A binder for this site on the PTS EIIA type-4 domain-containing protein from Dolosigranulum pigrum faces a mixed chemical problem. Helices present methionine, isoleucine and phenylalanine side chains among glutamates and lysines, with a short loop alongside. Covering the nonpolar groups means coming close to charges that are costly to strip of water.

Target sequence: MLGILVTGHGKFSEGLLHSLEMIAGKKNNVKNVIFEENMNLEVYTETINQSIKYFQETYDGVVVLTDLKGGTPFNVSLMESQSLSHVEVLAGANLPMLIEGTMKSEFYDSVEKLAKELVITGKTGVERGVIDSKDDETVIEEDGI

Starting minibinder, 63 residues: VLSKSAKEKLFRRILRRLKRKAKRNGKTNIDDYMDDDVRSYINSLSDEDRRVFLDLFIEIVVV

Predicted starting complex, target first:
Amino acid sequence: MLGILVTGHGKFSEGLLHSLEMIAGKKNNVKNVIFEENMNLEVYTETINQSIKYFQETYDGVVVLTDLKGGTPFNVSLMESQSLSHVEVLAGANLPMLIEGTMKSEFYDSVEKLAKELVITGKTGVERGVIDSKDDETVIEEDGI
Amino acid sequence: VLSKSAKEKLFRRILRRLKRKAKRNGKTNIDDYMDDDVRSYINSLSDEDRRVFLDLFIEIVVV
């Protein structure tokens, strides 16, 4: 069983975790850490370090989901994980990644396997909305009366 | 030995049945579908079949 840590600027991680909990309920293996601009960087860094170590001791590892590549949450998470094993740090996190990560975390023991799959999910979860003309035509004809 | 296509069709049937049962009972939370029997089934699958089943679970049940 793997852990999931979500961290990002402002309410990014709080919002994602709230949406996850609405869909999947509260998960003990899924936690967040908020980064505020007025936060002391040393306090944030220590919080990230302690969170990652907690997951390594409690689970088979942790996937860290961050908001922006090159941002403080991403850079600190990478820096604090480089001396640790069974930690993967991803950037550009979205709700599809968090949902899939949470579902698979119960059944996976490889952080690398999960992280690679979530990268694909994050990229493919971004789509331009279009109306399927076949389904739209079918719905209109059946419902129009 | 079932082909990949035949396994995927079987997985979709299982998941659609689970979704219909939960909808009839007014259940919308993923944990309401994920009972001990479902967890045992998932753990009985090969690594590749488990990945495919969980991908389909998200597609059919969550969406």

Nothing here is measured: every structure and every effect on binding is a prediction. Each trial mutates the template, the best design so far, and is compared with it. Mutations are always in the binder.

## Trial 1: positions 39 and 57

Next to the template, the Arg39→Gln, Phe57→Lys variant is predicted to bind far worse. In the template, Arg39 of helix 2 forms a salt bridge with target Glu106 and leans on Phe107, while Phe57 of helix 3 covers target Met103. Glutamine gives up the charge, and lysine brings one to a nonpolar contact. Either could be costly, but the variant has no reliable placement to inspect.

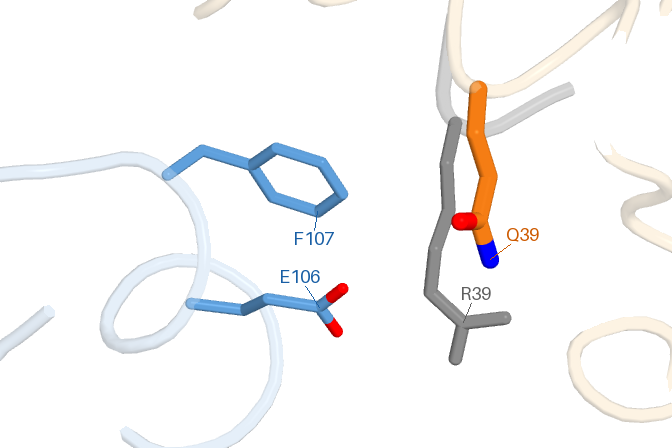
Arg39→Gln, laid onto the earlier design's pose, near target Glu106 and Phe107, with the old side chain gray, the new one orange and target residues blue. Dashes in these pictures mark polar contacts in a single prediction; the text goes by what most predictions agree on, which may be fewer bonds.

## Trial 2: positions 39 and 58

For Arg39→His with Ile58→Ser, predicted affinity declines steeply. Histidine is shorter than arginine and mostly neutral, a poor substitute opposite target Glu106. Serine lacks the bulk with which Ile58, in helix 3, meets target Glu100 and Met103. The pose is again uncertain, and the two mutations cannot be judged separately.

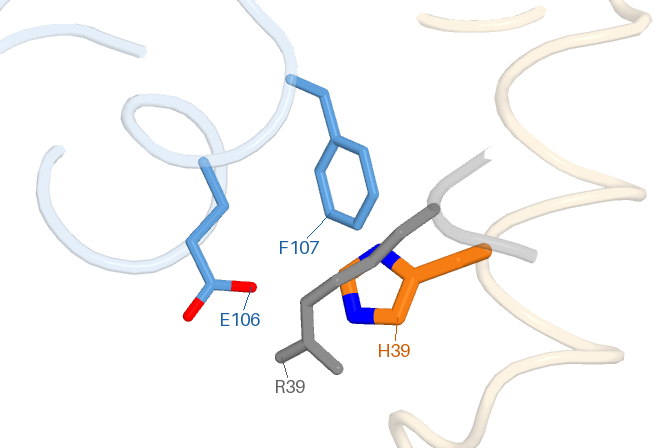
Arg39→His beside target Glu106 and Phe107.

## Trial 3: position 31

Modeled here is Asp31→Leu, which appears to impair binding. Asp31 sits in the binder's loop and pairs with target Lys27. Leucine cannot make that salt bridge, and without a trustworthy pose there is no sign of a replacement contact. On this template, the lost charge pair seems to go uncompensated.

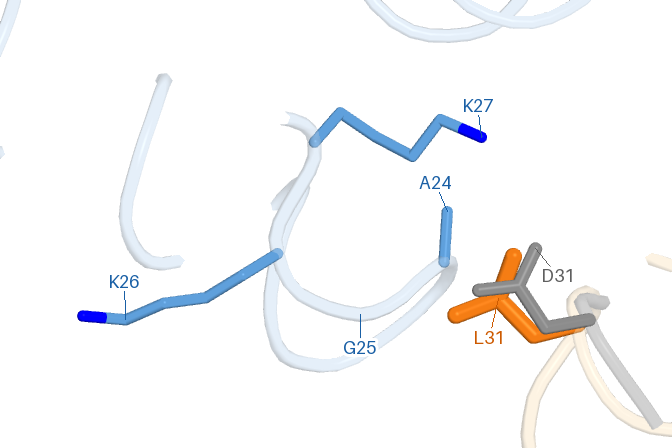
Asp31→Leu near target Ala24, Gly25, Lys26 and Lys27.

## Trial 4: positions 27 and 51

The thing to know about Lys27→Ile with Arg51→Glu is that the pair weakens the predicted interaction. The binder's own Lys27, a loop residue, has no lasting contact with the target. Arg51, in helix 3, lies against target Glu117, so glutamate there would bring two acids together. Repulsion is plausible, though no dependable pose supports it.

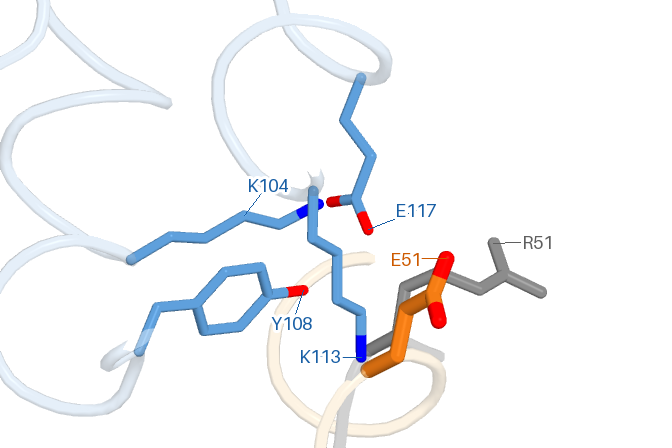
Arg51→Glu near target Lys104, Tyr108, Lys113 and Glu117.

## Trial 5: positions 57 and 62

The Phe57→Met, Val62→Phe variant is expected to bind worse than the template. Both positions lie in helix 3. Methionine replaces a rigid ring on target Met103 with a flexible chain, while phenylalanine adds bulk where Val62 only grazes target Ile23 and Ile99. The variant's placement is unresolved, but staying hydrophobic is apparently not enough.

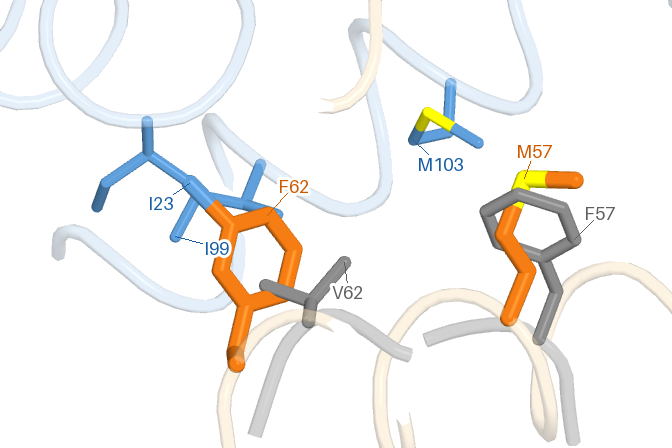
Phe57→Met and Val62→Phe near target Ile23, Ile99 and Met103.

## Trial 6: positions 34 and 50

With Met34→Leu and Arg50→Lys, predicted affinity improves. In the loop, Met34 reaches only target Phe107, whereas Leu34 meets both Phe107 and Met103. In helix 3, Arg50 merely brushes Phe107, whereas Lys50 rests against it and target Tyr108. Binder Leu54 also picks up Met103.

A branched leucine and the hydrocarbon stem of lysine probably cover this nonpolar patch more fully, though their shares are unknown. Both mutations enter the template.

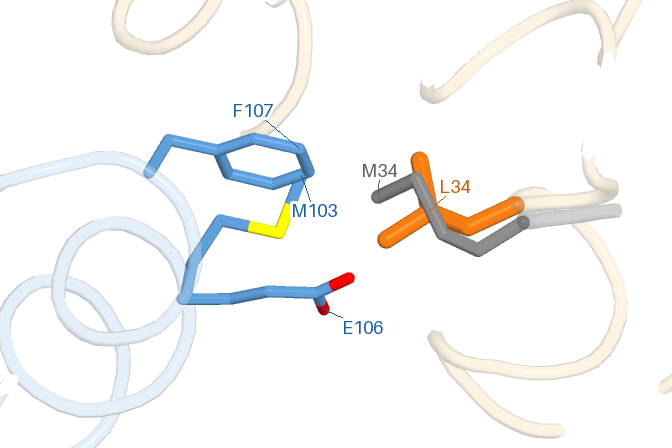
Met34→Leu near target Met103, Glu106 and Phe107.

## Trial 7: positions 29 and 31

Asn29→Lys together with Asp31→Leu appears in the model to enhance binding. Lys29 keeps asparagine's contact with target Ala24 and adds a hydrogen bond to the backbone of Glu21. Leu31 gives up the salt bridge but lies against target Ala24, Gly25 and Lys27, forming a main-chain hydrogen bond with Ala24. Between them, binder Ile30 gains packing and its own main-chain bond with target Ile23. Elsewhere, binder Asn43 regains target Phe107 and Leu54 loses Met103.

Asp31→Leu alone is unfavorable in trial 3, so its effect seems to depend on context. Lys29, the mutations from trial 6, or both may help seat the loop where leucine becomes useful. The pair is carried forward.

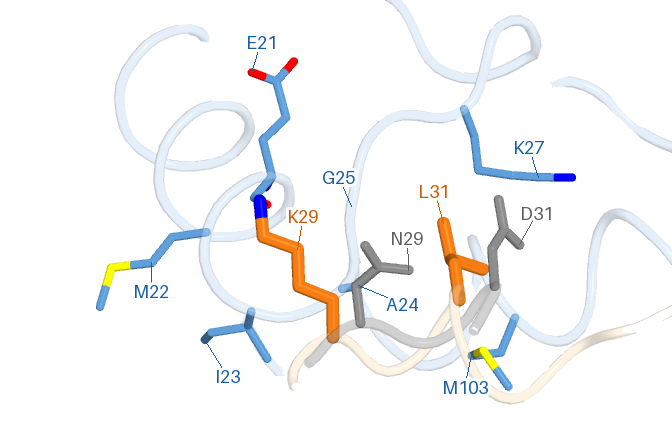
Asn29→Lys and Asp31→Leu along target Glu21 to Gly25, with Lys27 and Met103.

## Trial 8: positions 31, 43 and 54

Combining Leu31→Met, Asn43→Glu and Leu54→Met greatly weakens the predicted interaction. In the template, Leu31 fits against the target loop, Asn43 of helix 2 touches target Phe107, and Leu54 spans target Lys104 and Phe107. Two branched side chains become more flexible, and an acid arrives beside an aromatic ring. Any of these might hurt, and no credible pose emerges to distinguish them.

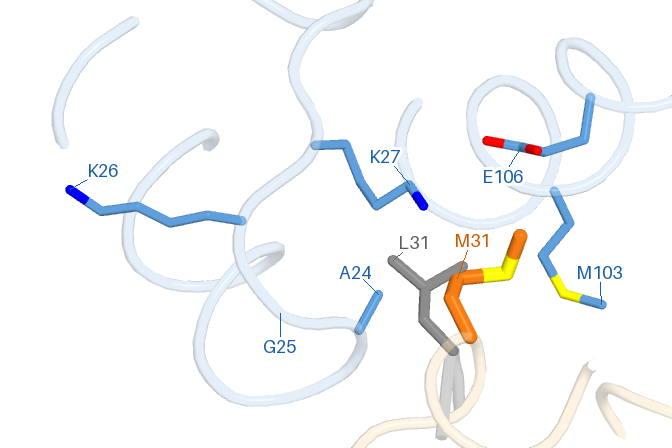
Leu31→Met near target Ala24 to Lys27, Met103 and Glu106.

## Trial 9: positions 30, 61 and 63

Against the template, the variant with Ile30→Leu, Val61→Met and Val63→Gln is computed to bind better. Leu30 keeps isoleucine's main-chain bond to target Ile23 and its packing on Ile23, Ala24 and Met103. The two positions near the C-terminus make no persistent target contact before or after.

The visible differences are indirect: binder Leu31 now reaches target Met103, and binder Asp55 is no longer close to the like charge of target Glu117. A small shift in fit may explain the gain, but no single mutation can claim it. All three join the template.

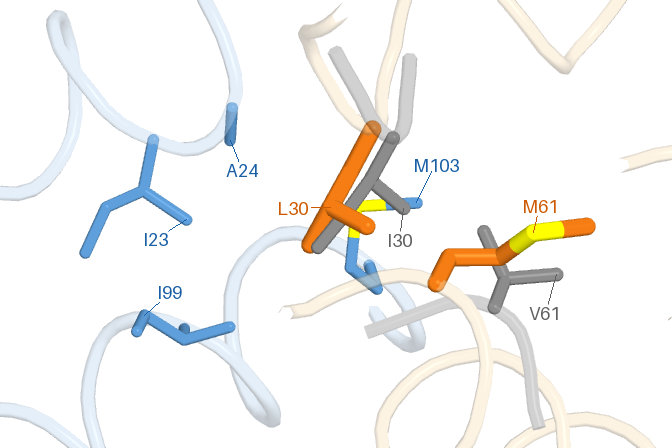
Ile30→Leu and Val61→Met with target Ile23, Ala24, Ile99 and Met103.

## Trial 10: position 25

Asn25→Gln brings no real change in predicted affinity. Neither amide, in helix 1, engages the target consistently, so an extra methylene has little to act on. The template keeps Asn25.

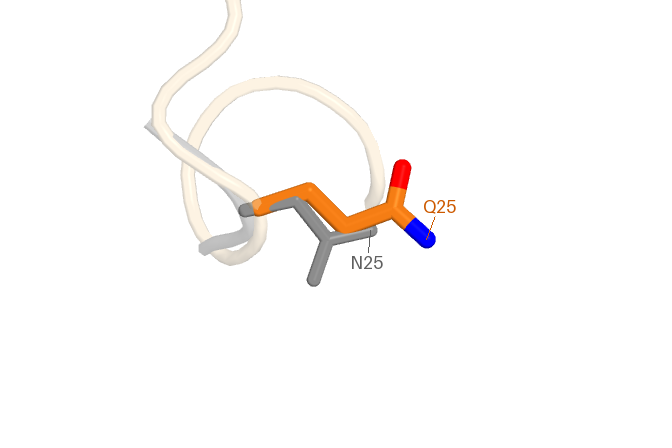
Asn25→Gln, with no target residue near enough to draw.

## Trial 11: positions 31, 51 and 59

Modeled together, Leu31→Gln, Arg51→Ile and Glu59→Leu appear to impair binding severely. Gln31 retains the main-chain bond to target Ala24 but loses leucine's packing on Ala24, Gly25, Lys27 and Met103. Ile51 still touches target Glu117 and adds Lys113, though without a positive charge. Position 59, in helix 3, stays out of contact.

Binder Lys50 also loses its packing on target Phe107 and a hydrogen bond it has by now formed to that residue's backbone. Binder Arg39 comes near the like charge of target Lys27. A new bond from binder Lys29 to the backbone of target Met22 does not compensate. The lost packing suggests that backbone pairing needs nonpolar support, although three mutations blur the cause.

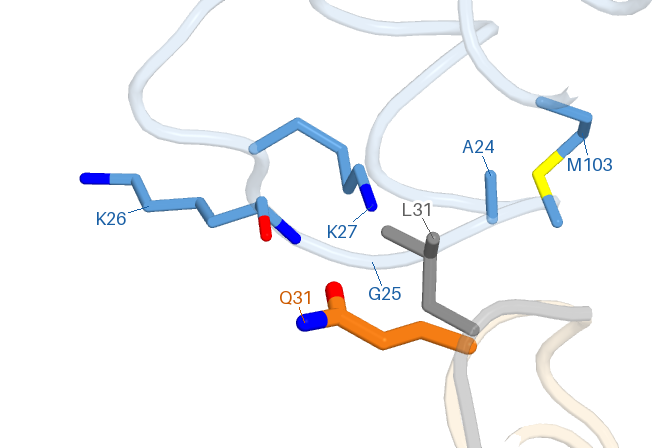
Leu31→Gln near target Ala24 to Lys27 and Met103.

## Trial 12: positions 29 and 42

The pair Lys29→Ile and Ile42→Leu sharply weakens the computed interaction. Isoleucine has no side-chain donor to replace the bond from Lys29 to the backbone of target Glu21. In helix 2, leucine moves the branch point of a side chain resting on target Phe107. Either could matter, as the variant cannot be placed with confidence.

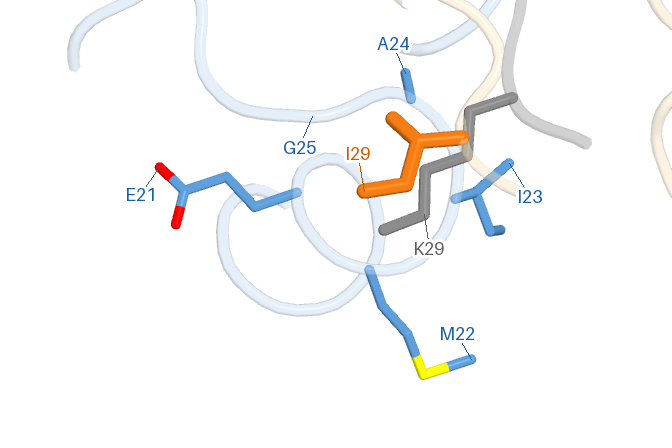
Lys29→Ile beside target Glu21 to Gly25.

## Trial 13: position 62

Next to the template, the Val62→Leu variant is predicted to bind better. Val62 by now rests on target Ile23, yet the longer leucine only skims it, so the contacts do not explain the gain. Leucine generally favors helices more than valine does and may steady the end of helix 3. The template takes Leu62.

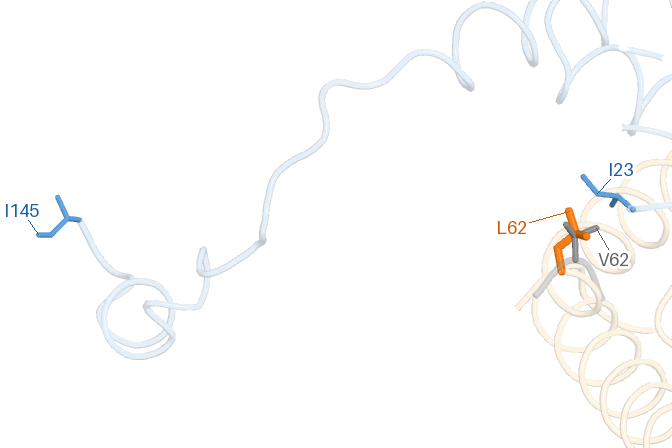
Val62→Leu near target Ile23 and Ile145.

## Trial 14: positions 24 and 51

For Arg24→Ala with Arg51→Lys, expected affinity stays about level. Position 24, in helix 1, has no regular target partner in either form. Lys51 preserves the positive charge and the contact with target Glu117, but also sits near the like charge of target Lys104. Neither mutation is kept.

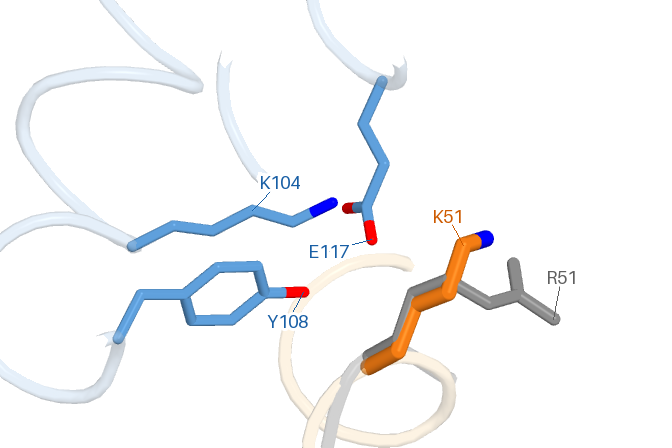
Arg51→Lys near target Lys104, Tyr108 and Glu117.

## Trial 15: positions 17 and 51

In the model, Arg17→Gly with Arg51→Lys leaves binding essentially unaffected. Lys51 repeats its contacts from the previous trial. Glycine can destabilize a helix, but position 17 lies in helix 1, off the interface, and no net cost shows. The template stands.

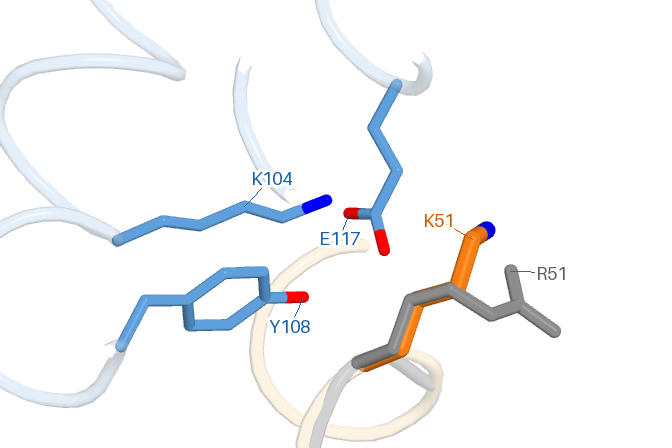
Arg51→Lys with target Lys104, Tyr108 and Glu117.

## Trial 16: positions 4 and 18

Lys4→Arg and Leu18→Val together leave the predicted interaction much as it was. Both are conservative mutations in helix 1, and neither old nor new side chains hold a target contact. They are not carried forward.

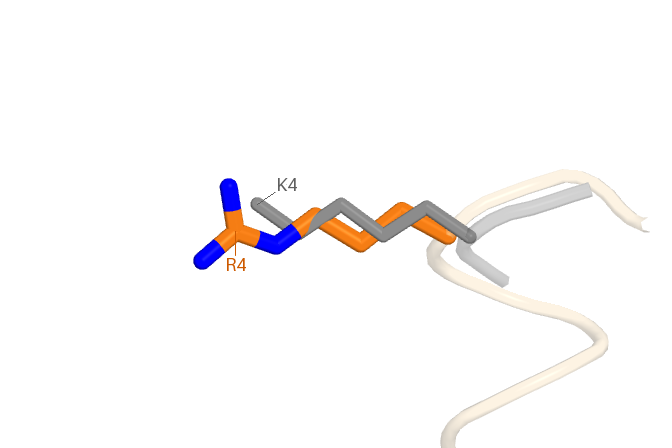
Lys4→Arg, with no target residue within drawing range.

## Trial 17: positions 16 and 51

The Arg16→Tyr, Arg51→Lys variant is expected to bind about as well as the template. Tyr16, like the arginine it replaces in helix 1, finds no stable partner on the target. Lys51 again touches target Glu117 near Lys104, and binder Lys50 gains contact with target Tyr108 without evident benefit. Three similar outcomes suggest that lysine can stand in for arginine at position 51. The template is unchanged.

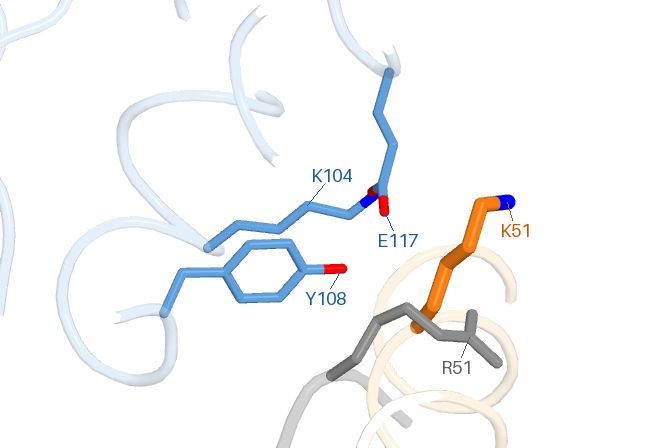
Arg51→Lys alongside target Lys104, Tyr108 and Glu117.

## The resulting design

The best design is the one from trial 13, carrying Asn29→Lys, Ile30→Leu, Asp31→Leu, Met34→Leu, Arg50→Lys, Val61→Met, Val62→Leu and Val63→Gln. It is predicted to bind far better than the starting design, with a confidently modeled interface.

Final sequence: VLSKSAKEKLFRRILRRLKRKAKRNGKTKLLDYLDDDVRSYINSLSDEDKRVFLDLFIEIMLQ

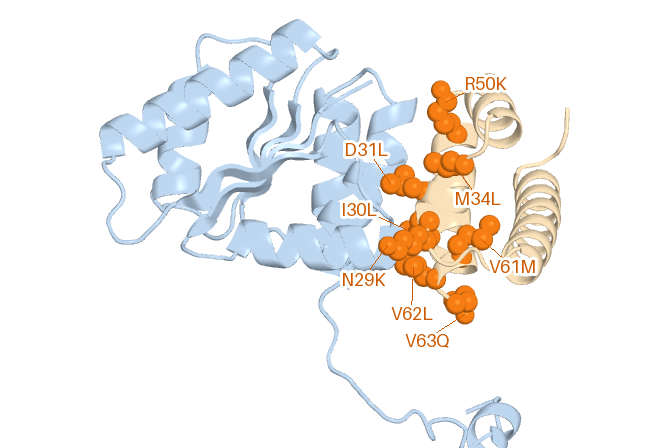
The whole final complex, with the target pale blue, the binder pale orange and side chains that differ from the start as orange spheres.

## What this target wants

The predictions favor nonpolar cover for target Met103 and Phe107. Binder Leu34 spans both, while Leu30, Leu31, Phe57 and Ile58 meet Met103, and Ile42, Asn43, Lys50 and Leu54 meet Phe107. They also favor a loop paired with the target's backbone, through Lys29 to Glu21 and the main chain of Leu30 and Leu31 to Ile23 and Ala24. Leucine at 31 is favored only in the company of Lys29 and the earlier mutations, and leucine outdoes valine at 62 for reasons that remain unclear.

Around this core, the favored designs keep binder Arg39 opposite target Glu106, Asp55 opposite Lys104, and arginine or lysine at 51 beside Glu117. The helix 1 mutations tried make little predicted difference.

The predictions argue against removing the positive charge at 29, 39 or 51, putting polar residues at 57 or 58, swapping Leu31 for glutamine, and substituting methionine at 31, 54 or 57. These warnings all come from combined mutations, so each is less certain on its own.